Shaping a minibinder against a DUF2239 protein

The target is a DUF2239 domain-containing protein, or possibly one domain of it. Its site combines a strand and nearby loops with two helical segments and the loop joining them.

Target sequence: MSDPSAKSCTAFAGQRLLLAGPLAKVALAVRRSTGVNETVLVFDDATGRIVDLDLRGSDAEILARIAQPPAIYAGRYRSRSEVPSDTTGTDEGQNQKPRGRPKLGVVAREVTLLPRQWEWLADQPGGASAALRRLVDDARKVANSHQQRRAAQEAAYQFMQAIAGDLPGYEEATRTLFADDRSSFENRIAAWPEDIRTYALRLAFGAGDNQGA

Starting minibinder, 93 residues: SDDVEPAIREFLRYMREVLEHLRPYPKFRRRAIGRVQALQELRERGSLSRQILLHFMEMDARLLERAIEETGGADPKLIEFYRELQEIIKRAQ

Computed backbone of the complex, before any changes:
Amino acid sequence: MSDPSAKSCTAFAGQRLLLAGPLAKVALAVRRSTGVNETVLVFDDATGRIVDLDLRGSDAEILARIAQPPAIYAGRYRSRSEVPSDTTGTDEGQNQKPRGRPKLGVVAREVTLLPRQWEWLADQPGGASAALRRLVDDARKVANSHQQRRAAQEAAYQFMQAIAGDLPGYEEATRTLFADDRSSFENRIAAWPEDIRTYALRLAFGAGDNQGA
Amino acid sequence: SDDVEPAIREFLRYMREVLEHLRPYPKFRRRAIGRVQALQELRERGSLSRQILLHFMEMDARLLERAIEETGGADPKLIEFYRELQEIIKRAQ
């Protein structure tokens, strides 16, 4: 949420994709879309949620309102940028600093494990400490992958709830989405309008291609 | 400050009655609950335009039409809710 006007968004006029791009460009394009009888909804590409726009006034006034952070979220969100990136130190094997900590990259802590767990760890390449570090790193990668998958599923659900809730097969599509079953999901939404179908699939299963915006 | 708030409150009061009546129709009830939740999230963010409110009302009008069709018109309260929603939509425009 560092620059609200650069937020990646997609606008729909009824069931048809109108355009996609930075929120600032989308907002001005939506304002210029005169004569559209259909409701225009703008979606945040990261969350699938509707972005409500106040399009009154001049272009400059619209852009100024977009640049302001949302009042509800400005004081409540926890930003990941608030925590410095964890850097593991790398220099091991020596006590080259007689005073102070031996290394900045690792910190000793006492943990309790079952005796057979200690035996197994001791038998691993590099010993128990190295094995534990590898296991923790692997678990972190899996947890991050699961979090990304759940966020994508939620984004697709938010979009579908706002625009597709009366389309055929919606309930079963929702179930297959949260079951992470891409082929069943595609089958359940195959009869939906093409632009809705394509964007829902992109939100749900395209996260690996999109870095967070 | 936001002149759409009376229409939002009228629609939410209406939807509370609709959701209670939809208890025997869980497919339709789940869809309606989801839209009420999405609408309330937009409202809490301090920005729910008349255009978006009318969109949600129209989706619920289609939901009621589907419920009337699937029940063969056997539940006259659904028809009454549909007609009432059409009047709410007219007032909100």

The binder's second and third helices face the site. Every structure and outcome here is computed, and none is measured in a laboratory. Each step makes replacements in the binder, starting from the best design so far and being judged against it.

Does changing methionine 59 to leucine damage the interface? Yes, predicted binding suffers. On the binder's third helix, Met59 rests against target Ala162 and Ile163. The shorter, branched leucine may fit there less well, but the variant cannot be placed reliably, so its contacts are unknown. Methionine stays.

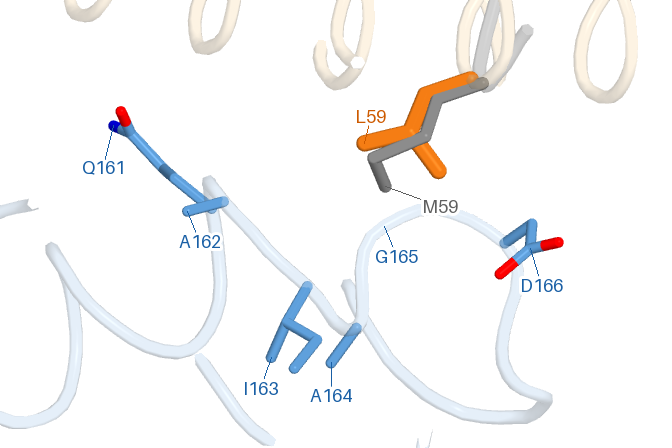
Methionine 59 (gray, old) to leucine (orange, new), with target residues including Ala162 and Ile163 in blue. Each close-up shows one of several predicted models, with close polar atoms joined by dashes; the text goes by what most predictions agree on, which may be fewer bonds.

Is binding preserved, improved or reduced after changing serine 47 to asparagine and methionine 59 to lysine? Reduced, in the prediction. The binder's loop residue Ser47 originally touches target Asp52, and the variant has no dependable placement. A charge beside target Ala162 and Ile163 could be costly, though neither replacement is tested alone. Both are dropped.

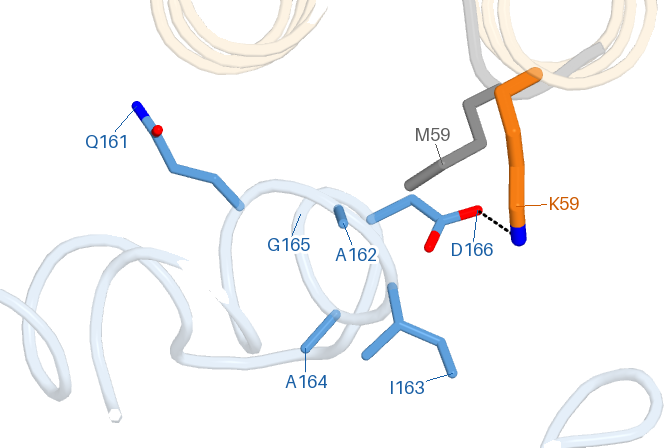
Methionine 59 to lysine, near target Ala162 and Ile163.

Does changing isoleucine 52 to glutamine improve binding? No, predicted binding declines. Binder Ile52, on the third helix, lies against target Ile50 and Asp52. A polar amide may suit that packing poorly, although the variant's position is too uncertain to tell. Isoleucine stays.

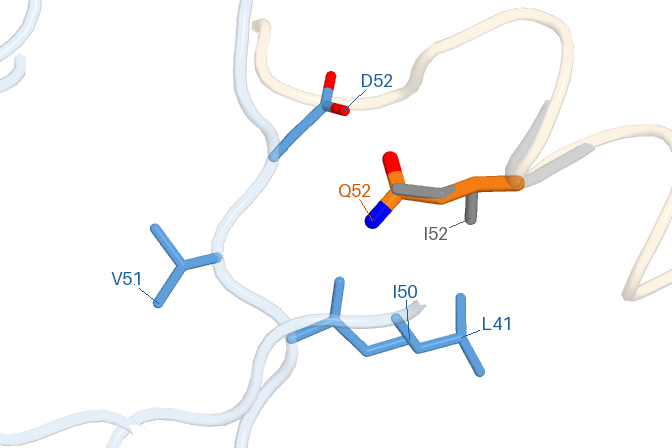
Isoleucine 52 to glutamine, overlaid on the earlier pose, near target Leu41, Ile50 and Asp52.

True or false: changing arginine 30 to phenylalanine favors binding. True, and the predicted gain is large. On the binder's second helix, arginine only grazes target Glu171, whereas phenylalanine packs against target Tyr170, Glu171 and Thr174. Binder Lys27 also meets that glutamate. The rigid ring probably covers this patch better than a flexible, charged chain. The replacement is kept.

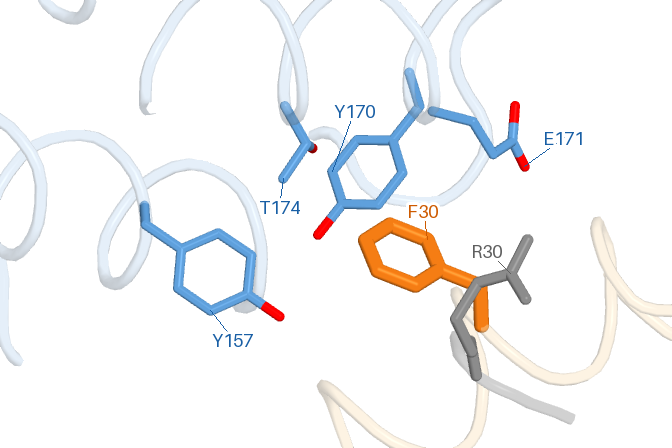
Arginine 30 to phenylalanine, near target Tyr170, Glu171 and Thr174.

Does changing alanine 38 to valine harm the interface? No, it benefits predicted binding. Both touch target Gln161 from the second helix, but valine may fill the space more snugly. Hydrogen bonds appear from binder Gln37 to target Gln161 and between binder Ser49 and target Asp52, while binder Arg45 no longer crowds the target's like-charged Arg49. Valine is carried forward.

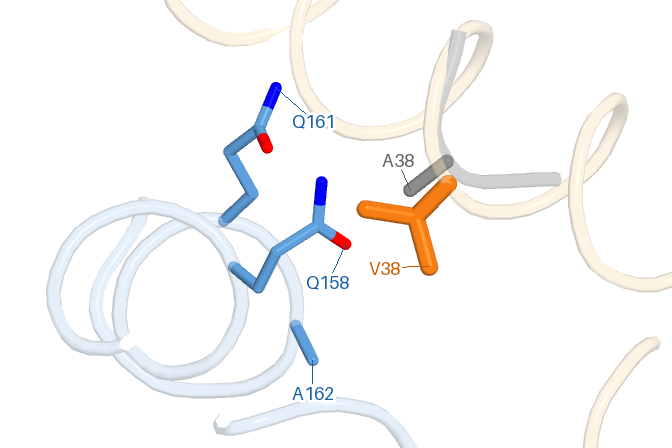
Alanine 38 to valine, near target Gln158, Gln161 and Ala162.

Is binding preserved, improved or reduced by changing arginine 35 to tyrosine? Preserved, as modelled. This second-helix position trades a salt bridge with target Asp166 for packing against target Gly165, perhaps an even exchange. Arginine stays at this step.

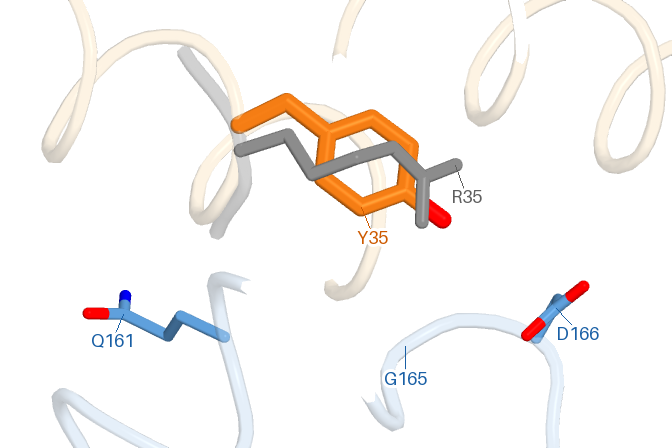
Arginine 35 to tyrosine, near target Gly165 and Asp166.

Does changing arginine 31 to lysine and glutamate 41 to arginine improve on the best design so far? No, predicted binding falls sharply. Binder Lys31 lacks arginine's hydrogen bonds to the target backbone at Gly165 and Leu167, and its salt bridge with target Glu171. At binder position 41, attraction to target Arg49 becomes a meeting of positive charges, despite a new hydrogen bond to target Gln158. Either second-helix replacement could be responsible, and both are dropped.

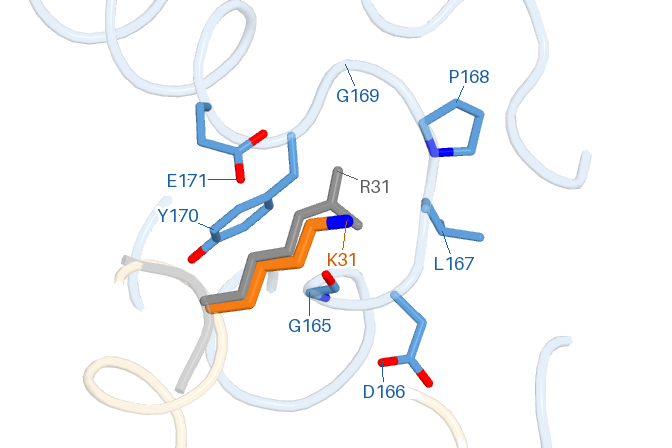
Arginine 31 to lysine, near target Gly165, Leu167 and Glu171.

True or false: changing arginine 31 to asparagine favors binding. False; predicted binding is about the same. Asparagine hydrogen-bonds to the target's Gly165 backbone and to Glu171, suggesting that suitable polar contacts matter more here than positive charge. Arginine is retained.

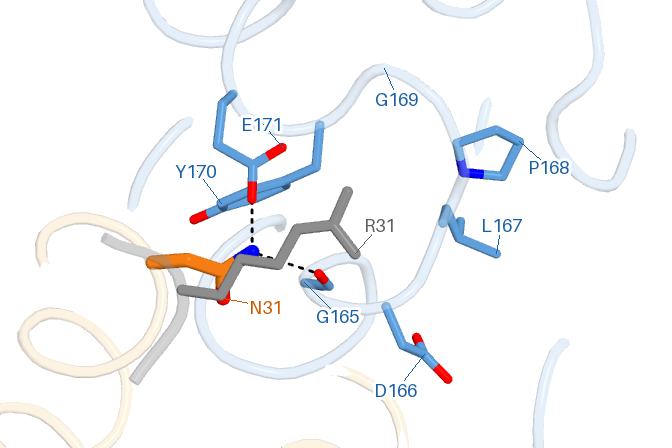
Arginine 31 to asparagine, near target Gly165, Tyr170 and Glu171.

Does returning phenylalanine 30 to arginine damage the interface? Yes, predicted binding suffers greatly. Packing across target Tyr170, Glu171 and Thr174 shrinks to a glancing touch on the glutamate, which again points to the ring's value. Phenylalanine stays.

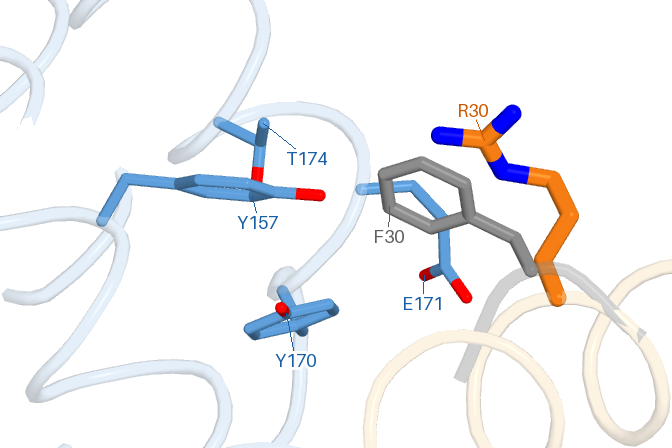
Phenylalanine 30 to arginine, near target Tyr170, Glu171 and Thr174.

Is binding preserved, improved or reduced after changing arginine 35 to proline and leucine 63 to isoleucine? Improved, by prediction. Binder Pro35 gives up the salt bridge to target Asp166 and makes no lasting contact. On the third helix, binder Ile63 settles against target Gly165 and Asp166, where leucine had no regular contact. That packing may help, but proline could also alter its own helix, so the credit cannot be divided. Both are kept.

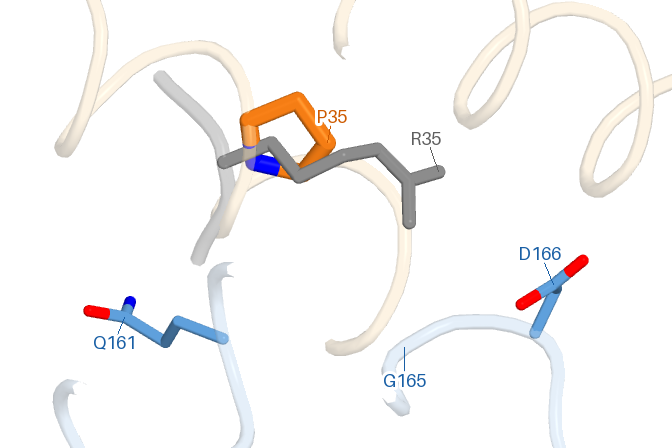
Arginine 35 to proline, near target Gly165 and Asp166.

Does changing arginine 31 to alanine and glutamine 37 to leucine improve binding? No, computed binding declines. Alanine loses all of arginine's contacts. Leucine, also on the second helix, exchanges a hydrogen bond to target Gln161 for packing against it and its neighbor Ala162, and the binder shifts. Both polar losses may contribute, and neither replacement is kept.

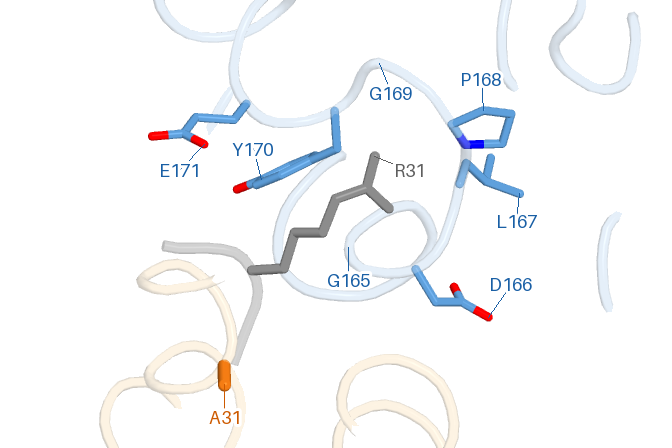
Arginine 31 to alanine, near target Gly165, Leu167 and Glu171.

True or false: changing arginine 31 to phenylalanine favors binding. False; it is predicted to weaken binding. The ring finds no consistent contact and cannot supply arginine's hydrogen bonds to the target loop or its salt bridge to target Glu171. This supports a need for polar contacts here, and arginine stays.

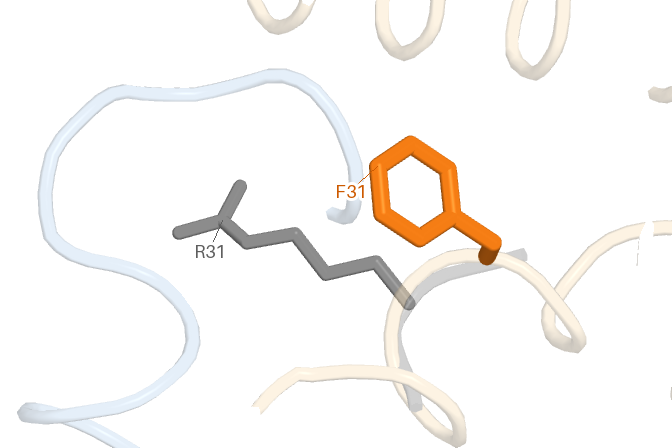
Arginine 31 to phenylalanine, with the old binder overlaid on the new pose and no target residue near enough to draw.

Does changing glutamine 37 to leucine and isoleucine 63 to lysine hurt the interface? Yes, modelled binding suffers. Leucine merely brushes target Gln161, without the hydrogen bond, while lysine still lies against target Gly165 and Asp166. Binder Arg31 also loses its bond to the target's Leu167 backbone. The lost bonds may explain the decline, but neither replacement is isolated. Both are discarded.

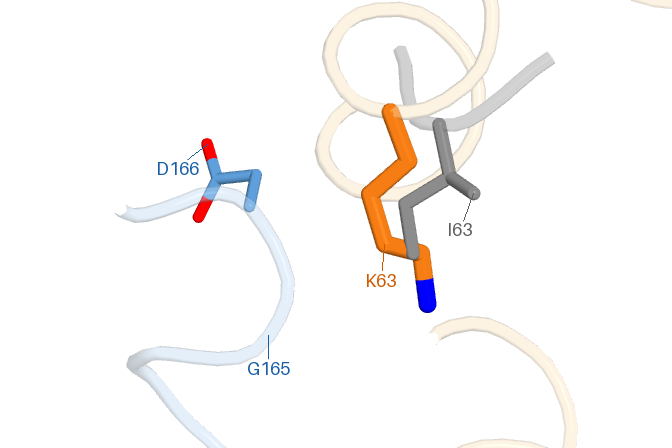
Isoleucine 63 to lysine, near target Gly165 and Asp166.

Is binding preserved, improved or reduced after changing glutamine 37 to leucine and phenylalanine 56 to asparagine? Greatly reduced, in the prediction. Binder Phe56, on the third helix, packs against target Ile50 and Ala162, and the small, polar asparagine holds neither. The hydrogen bond to target Gln161 goes too, the binder moves, and its Leu42 leaves target Ile50. Lost hydrophobic packing plausibly adds to the damage, although asparagine is not tested alone. Neither is kept.

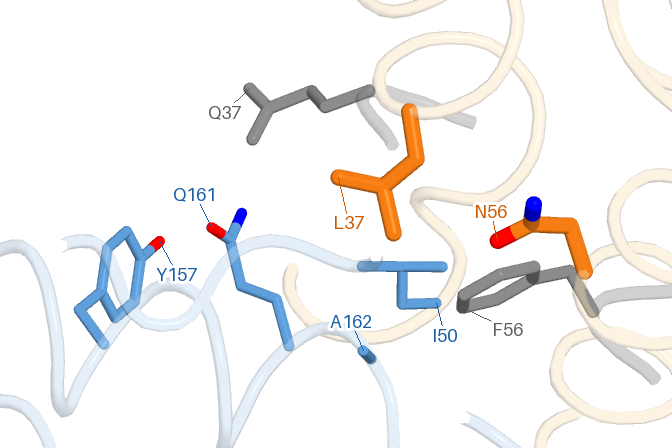
Glutamine 37 to leucine and phenylalanine 56 to asparagine, near target Ile50, Gln161 and Ala162.

Does changing serine 49 to glutamate improve on the best design so far? No, predicted binding is on a par. This binder loop serine now has no stable target contact, and glutamate only skims target Leu53, so little seems to be at stake. Serine stays.

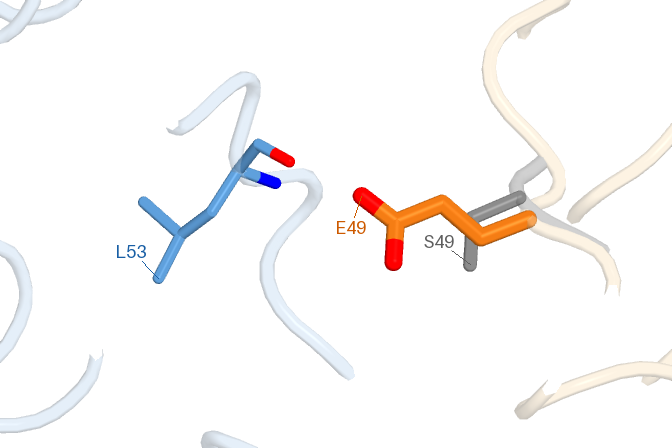
Serine 49 to glutamate, near target Leu53.

True or false: changing proline 6 to arginine and glutamine 37 to arginine favors binding. False; computed binding is essentially unaffected. Position 6, on the binder's first helix, engages the target in neither form. Binder Arg37 scarcely reaches target Gln161, so glutamine's hydrogen bond appears dispensable here; the contacts do not show why. Neither replacement is adopted.

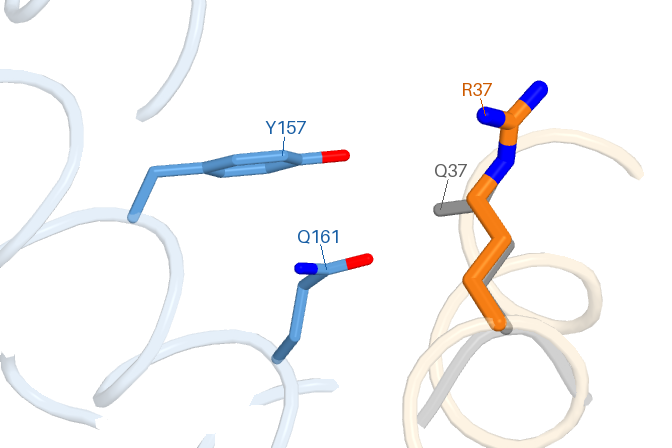
Glutamine 37 to arginine, near target Tyr157 and Gln161.

Does changing glutamine 51 to asparagine damage the interface? No, binding is expected to hold. Shortening this third-helix side chain leaves only a faint touch on target Thr39, suggesting that the original packing contributes little. Glutamine stays.

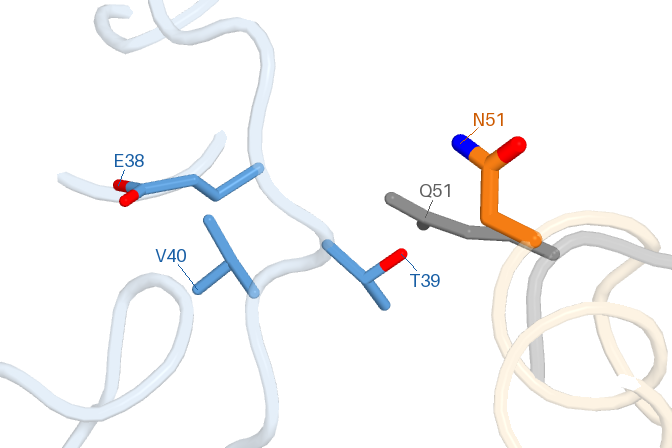
Glutamine 51 to asparagine, near target Glu38, Thr39 and Val40.

The best design overall carries arginine 30 to phenylalanine, arginine 35 to proline, alanine 38 to valine and leucine 63 to isoleucine. Its predicted binding is far better than the starting design's, and its interface is modelled with confidence.

Final sequence: SDDVEPAIREFLRYMREVLEHLRPYPKFRFRAIGPVQVLQELRERGSLSRQILLHFMEMDARILERAIEETGGADPKLIEFYRELQEIIKRAQ

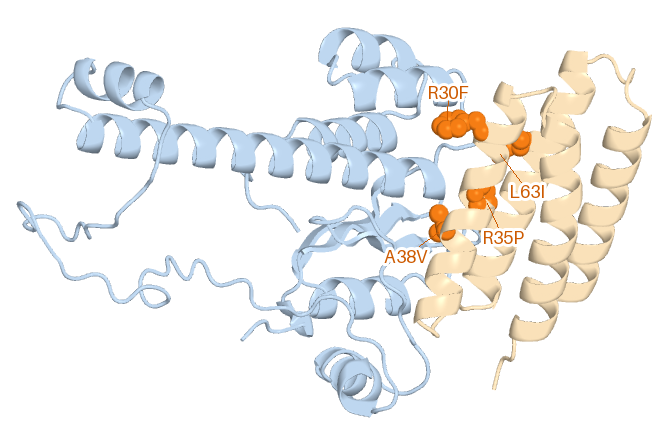
The final complex, with the target pale blue, the binder pale orange and the changed side chains as orange spheres.

On the binder's second helix, the predictions favor an aromatic ring at position 30 against target Tyr170, Glu171 and Thr174, and valine over alanine at 38 beside target Gln161. At binder position 31, they favor a side chain that bonds to both the target's loop backbone and its Glu171, as arginine and asparagine do. On the third helix, they favor keeping hydrophobic Ile52 and Met59. Paired replacements give less certain support to binder Glu41 opposite target Arg49, binder Phe56 against target Ile50 and Ala162, and binder Pro35 together with Ile63.

In the binder, the predictions argue against arginine at 30, phenylalanine at 31, glutamine at 52 and leucine at 59. Leucine at 37, a positive charge at 41 or 59, and a small polar residue at 56 also warrant caution, though each fares poorly only in tests alongside another replacement.